# A minibinder at the surface of Rpo5

The starting design is an 87-residue minibinder that lays two helices against DNA-directed RNA polymerase subunit Rpo5. All structures and binding effects described here are computed, not measured.

Target sequence: MKIDIQQHDLVPKHEVISESEKELLQQNSDFDINDLPKIKINDPVVKELAKSHNISAGDVLKITRNSKTAGEFISYRIIIEG

Starting design: SNPDDERYLMRYINFLIRLLAFAKKNIKRLAGLSKDELRKAFNDFYESQGYDVKKPAPFSYDETFESFLVMVLDIGVENGLLPPEAQ

The two are predicted to dock like this:
């Protein structure tokens, strides 16, 4: 069975942000982005993204959840080696 | 496609499907809970599915907990148990 995790209704949207976007995130944040919650490079979501993106430890994911009542929830995770 | 990758993705998706079903079945209780109380309910469910909150899982614990919070909010509003207030 062929599964595209980004197409499933229950799976939040995951995007790798560019280095310039990562720098802007740090500039606009009150926190050190190196302290973001972690996600391992071997995580199934990351491995699926790696099929169409160049992904390395230190890259940042932008995660979007859509809520019927609250709009978008945006969160970030930093990719680490396992 | 890699069979191990497909199995991990299927486990993640199946967990989310079961989590949604859990939230729907228990919404009358869950809608009245604080975030800390919701975390305890989520941990019980997570462990009931064979995962340990103290050990790495094939998918992120924090990410699935955040999805649970959104599920409870949406289902609670749909059932008239929570206000449809948006910010």
């Amino acid at each position: 069975m062929k599964i595209d995790i980004q197409q499933h209704d229950l799976v939040p949207k995951h995007e790798v942000i560019s280095e310039s976007e990562k720098e802007l995130l740090q500039q606009n944040s009150d926190f050190d982005i190196n302290d973001l919650p972690k996600i391992k490079i071997n995580d199934p979501v990351v491995k699926e993204l790696a099929k169409s993106h160049n992904i390395s430890a230190g890259d940042v994911l932008k995660i979007t959840r859509n809520s019927k009542t609250a709009g978008e929830f945006i969160s970030y995770r930093i990719i680490i080696e396992g | 496609s890699n069979p191990d990758d497909e199995r991990y993705l299927m486990r993640y998706i199946n967990f989310l499907i079961r989590l949604l079903a859990f939230a729907k079945k228990n919404i009358k209780r869950l809608a009245g809970l604080s975030k800390d109380e919701l975390r305890k309910a989520f941990n019980d469910f997570y462990e009931s599915q064979g995962y340990d909150v103290k050990k790495p899982a094939p998918f992120s614990y924090d990410e699935t907990f955040e999805s649970f919070l959104v599920m409870v909010l949406d289902i609670g509003v749909e059932n008239g148990l929570l206000p449809p207030e948006a910010q």

Binder helix 1 presents a largely nonpolar face, including L9, M10, Y12, I13 and L16, to the target's N-terminal stretch and its P44 and V45. Helix 3 makes more polar contacts: binder E63, E66 and S67 gather around target R65, while binder D74 meets the loop at target S67 and K68.

Every mutation is in the binder, and each trial is compared with the parent, the best design so far.

## The two helices and the tail

Trial 1. What happens when M10V is combined with D74Y?

Prediction: The pair strongly destabilizes the modelled complex. In the parent, M10 rests against target M1 and I3, and D74 hydrogen bonds to target S67 and the K68 backbone. The variant has no reliable pose, so the shorter valine, the bulky tyrosine or both could be responsible.

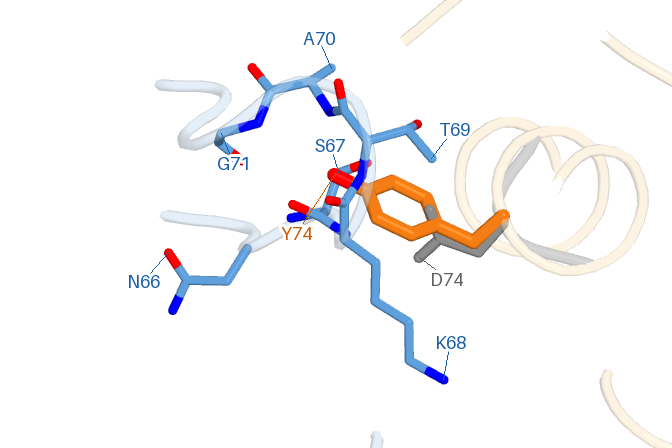
D74Y overlaid on the parent's pose near target S67, K68 and T69, with the old side chain gray, the new one orange and target residues blue. The close-ups each come from a single predicted structure, whose polar contacts are dashed; the text counts only contacts that most of the models share.

Trial 2. What does shortening an acid with E63D do?

Prediction: Computed stability stays about the same. Binder residue 63 keeps its backbone hydrogen bond to target R65 and trades contact with target H14 for a salt bridge to that arginine. Binder E66 gains a hydrogen bond to target S75. These gains and losses may cancel.

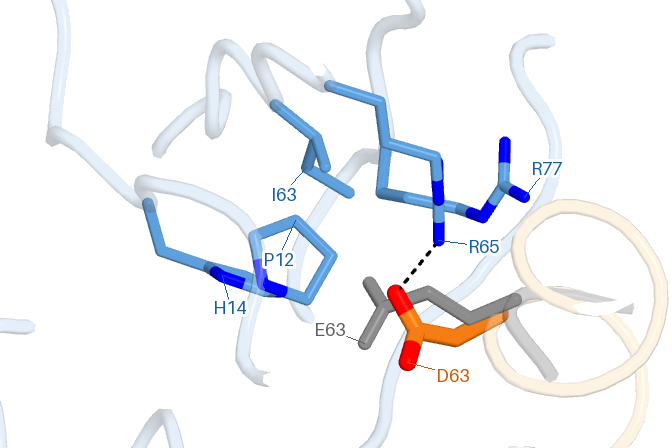
E63D beside target H14, R65 and R77.

Trial 3. How does the polar substitution L16N fare in helix 1?

Prediction: It is expected to destabilize the complex. Leucine lies against target L10 and V11. Asparagine still touches target L10 and hydrogen bonds to its backbone, but loses V11. That bond, and a new contact between binder I13 and target I3, apparently cannot replace the nonpolar packing.

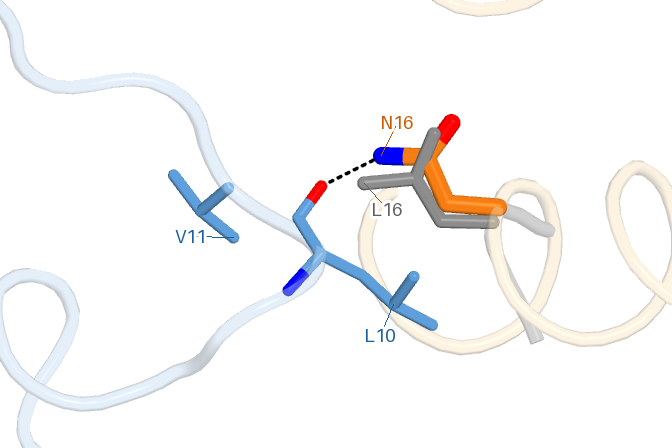
L16N next to target L10 and V11.

Trial 4. What about A86L in the C-terminal tail?

Prediction: The modelled complex is about as stable as before. Alanine has no steady partner on the target, and leucine only grazes target T69, probably burying too little surface to matter.

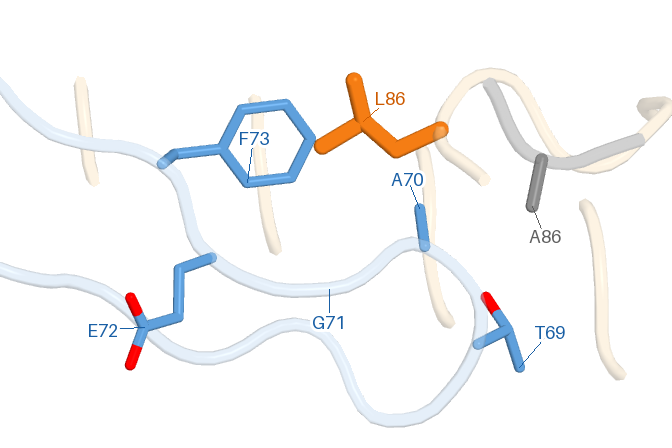
A86L near target T69, A70 and F73.

Trial 5. What follows from V70T in helix 3?

Prediction: This mutation is predicted to destabilize the complex. Valine sits against target R65 and F73. Threonine has a similar shape but replaces a methyl with a hydroxyl, which may be costly to bury. The variant cannot be placed confidently, so its contacts are unknown.

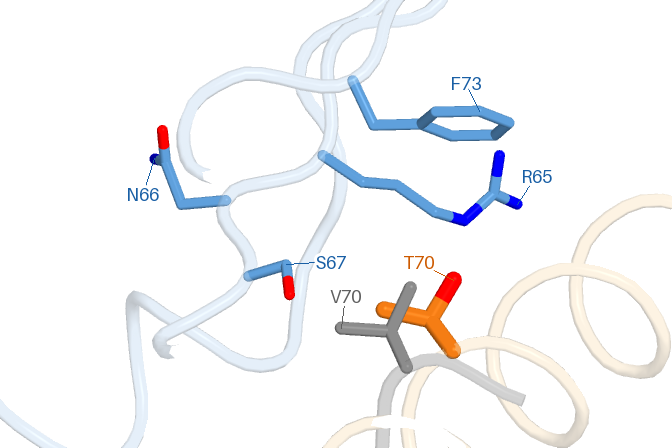
V70T with target R65 and F73.

## Along helix 3, with a visit to helix 1

Trial 6. How does E63D behave alongside L9V?

Prediction: Together they leave predicted stability essentially unchanged. Binder L9 reaches target I3, I5 and P44, whereas the smaller valine reaches only I5. Binder D63 again forms a salt bridge with target R65, this time keeping the hydrogen bond to target H14.

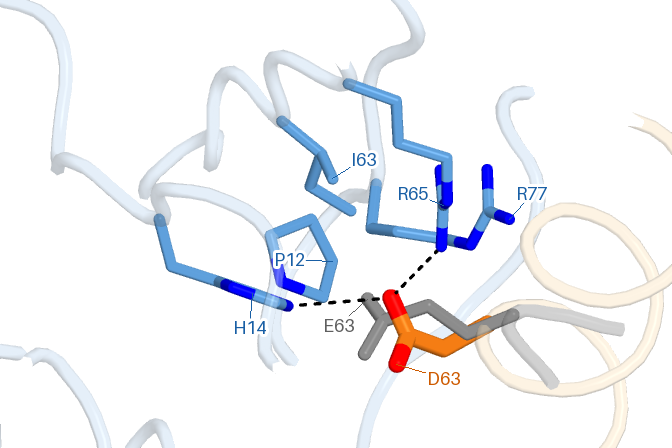
E63D, from the double mutant, among target H14, I63 and R65.

Trial 7. What is the effect of D74I with V77L?

Prediction: The combination is expected to destabilize the complex. Isoleucine cannot make the side-chain hydrogen bonds that D74 offers the target loop, and leucine adds bulk where V77 meets target T69. No dependable pose emerges, and neither mutation is tested alone.

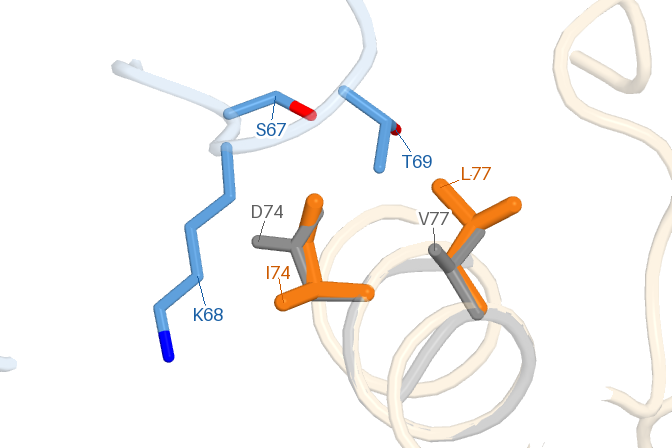
D74I and V77L overlaid on the parent's pose beside target S67, K68 and T69.

Trial 8. What happens when E63Q removes a charge?

Prediction: Modelled stability hardly moves. Glutamine keeps the hydrogen bond to target H14 and the backbone bond to target R65, adds another hydrogen bond to that arginine, and leans on target R77. The added contacts bring no clear advantage.

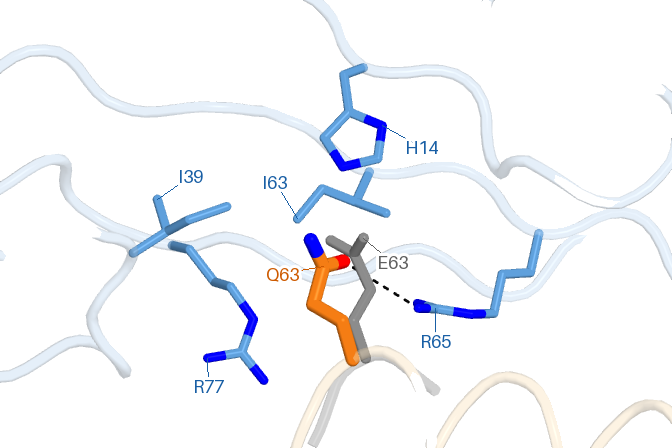
E63Q among target H14, R65 and R77.

Trial 9. What happens with the shorter amide of E63N?

Prediction: It is predicted to stabilize the complex, and this variant becomes the parent. Asparagine hydrogen bonds to target H14 and R65, keeps the backbone bond and touches target R77, while binder E66 bonds to target S75. Glutamine makes the same contacts from position 63, and the S75 bond also appears with E63D, so contacts alone do not explain the gain. A side chain both short and neutral may simply fit better.

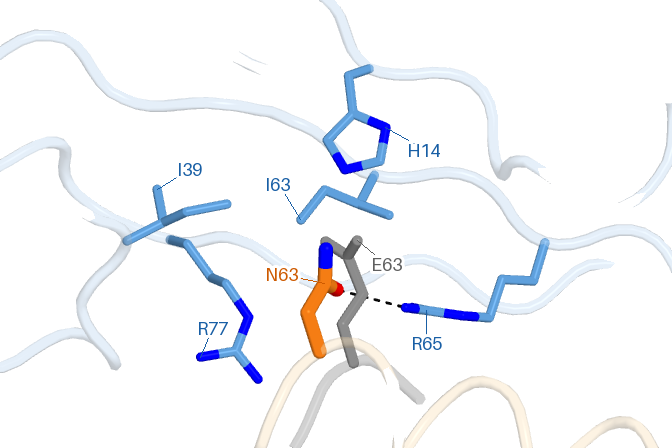
E63N among target H14, R65 and R77.

Trial 10. How do E66W and L73I fare together?

Prediction: They sharply destabilize the computed complex. In this parent, E66 forms salt bridges with target R65 and R77 and bonds to target S75; tryptophan merely brushes the arginines. Isoleucine loses the packing of L73 against target A70 and F73. Binder D62 gains a salt bridge to target R77, but binder N63 stops resting on it. Either mutation could carry the cost.

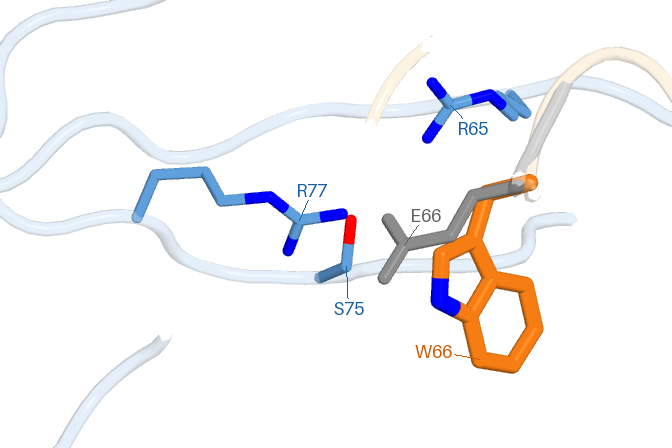
E66W facing target R65, S75 and R77.

Trial 11. What does adding an acid with S67D do?

Prediction: The complex is expected to be destabilized. Binder S67 hydrogen bonds to target R65, whereas aspartate forms a salt bridge with it and touches target P12. Meanwhile, binder L20 loses contact with target L10. Stripping water from another carboxylate beside binder E66 may cost more than the salt bridge returns.

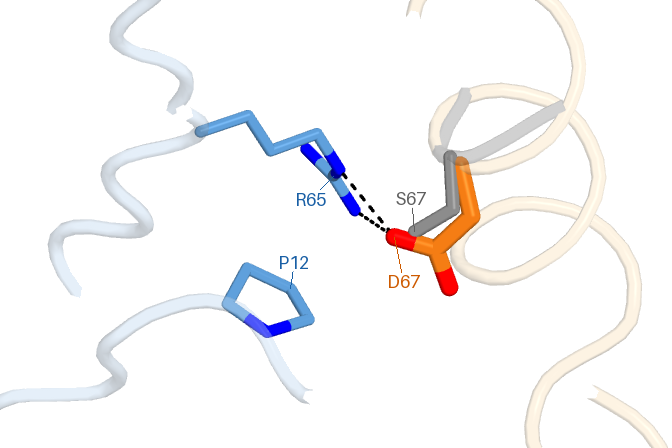
S67D beside target P12 and R65.

## Helix 1 and the tail

Trial 12. What comes of enlarging two side chains with L16W and A86V?

Prediction: A large destabilization is computed. Tryptophan retains target L10 and V11 and adds P12, but contacts elsewhere rearrange: binder Y12 moves from target V45 to P44, and binder D5 stops packing against target K47. Valine also lacks the contact A86 makes with target F73 in this parent. The large ring may unsettle helix 1, though the two effects cannot be separated.

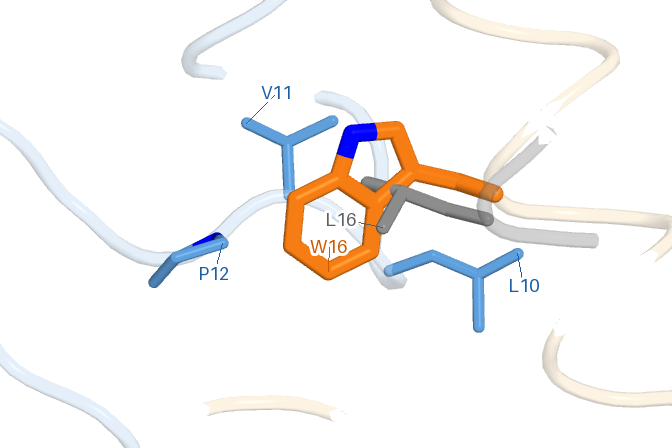
L16W against target L10, V11 and P12.

Trial 13. How does the complex respond to P84K?

Prediction: Its expected stability is much the same. Proline skims target T69 and A70, and lysine skims only T69, suggesting that this position contributes little.

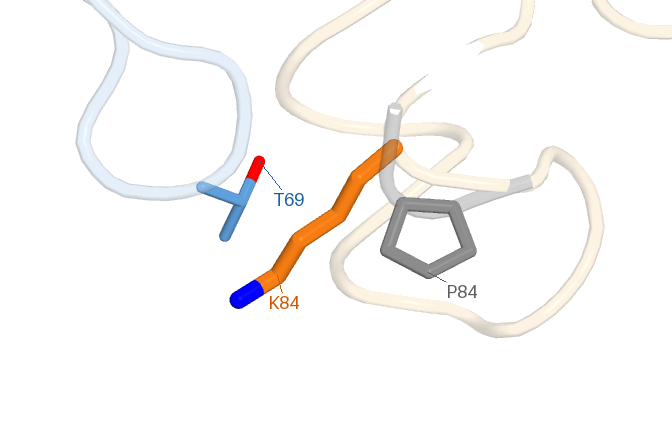
P84K near target T69.

Trial 14. What happens with two histidines, L9H and I13H?

Prediction: They are predicted to destabilize the complex greatly. In the parent, L9 contacts target I5, P44 and E48, and I13 contacts target H8. The binder now shifts, with its H9 bonding to target D9 and touching V11, and its H13 meeting target L10. Binder D5 loses its salt bridge to target K47 and approaches the like-charged target E48. The polar rings seem poorly suited to the original seat.

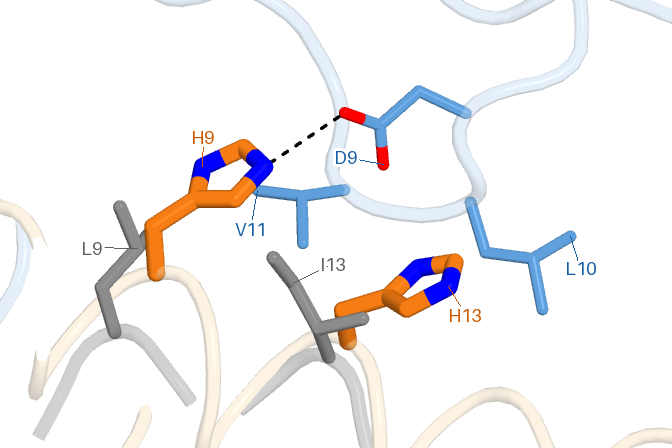
L9H and I13H near target D9, L10 and V11, with the parent overlaid on the new pose.

## Around target R77, K68 and P44

Trial 15. What do two aspartates, S60D and E78D, do?

Prediction: They destabilize the modelled complex. Binder residue 60 keeps its contact with target I39 and its backbone bond to target D43, and adds a salt bridge to target R77. Binder residue 78 goes from glancing contact to a salt bridge with target K68. Binder N63 loses its packing against target R77, which may matter, but the contacts do not fully explain the result.

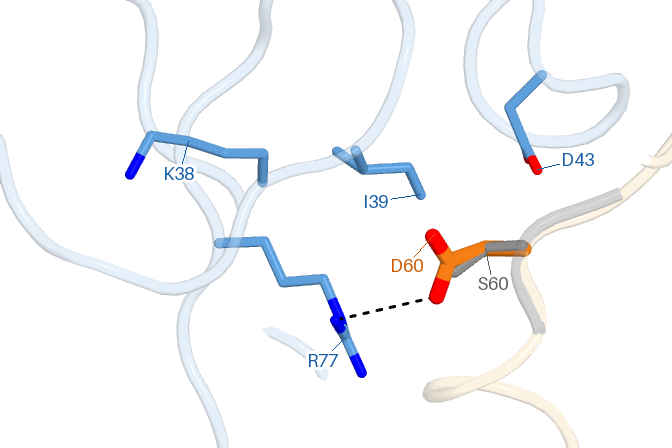
S60D among target I39, D43 and R77.

Trial 16. What do the aspartates of Y8D and E66D do?

Prediction: They stabilize the modelled complex, and both are carried forward. Binder D8 settles against target P44, which tyrosine only grazed. Binder D66 keeps the salt bridge to target R77 but gives up target R65 and S75. The contacts offer no clear reason for the gain, and neither mutation can be credited alone.

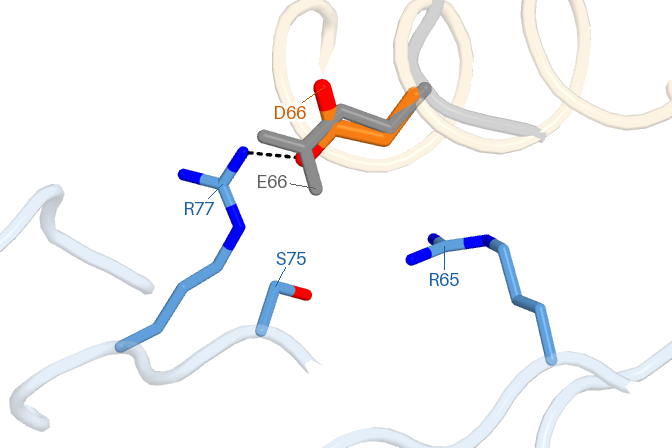
E66D facing target R65, S75 and R77.

## The whole interface

The best design carries Y8D, E63N and E66D, and is predicted to form a far more stable complex than the start, with a confidently modelled interface.

Final design: SNPDDERDLMRYINFLIRLLAFAKKNIKRLAGLSKDELRKAFNDFYESQGYDVKKPAPFSYDNTFDSFLVMVLDIGVENGLLPPEAQ

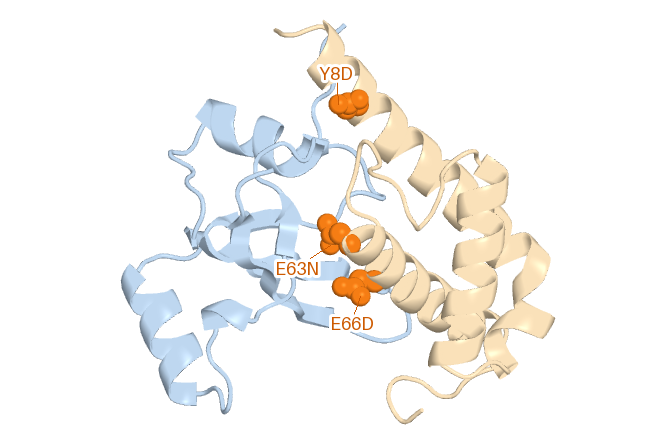
The final complex, with the target pale blue, the binder pale orange and the side chains of Y8D, E63N and E66D as orange spheres.

What does Rpo5 want from a binder? The predictions favor a nonpolar helix 1 face, with binder L9, M10, Y12, I13 and L16 covering the target's N-terminal stretch, P44 and V45, and binder D5 pairing with target K47. On helix 3 they favor a short, neutral amide at 63, among target H14, R65 and R77. Aspartates at binder 8 and 66 are favored as a pair. The best model also keeps binder S67 bonded to target R65, binder V70 and L73 against target F73, and binder D74 bonded to the target's S67–T69 loop.

The predictions disfavor the polar replacements tried at binder 16 and 70, and an acid at 67. Paired mutations add caution about histidines at 9 and 13, tryptophan at 16 or 66, and replacing D74 with a hydrophobic residue. The single changes in the tail make little difference, and an extra salt bridge does not by itself bring stronger predicted binding.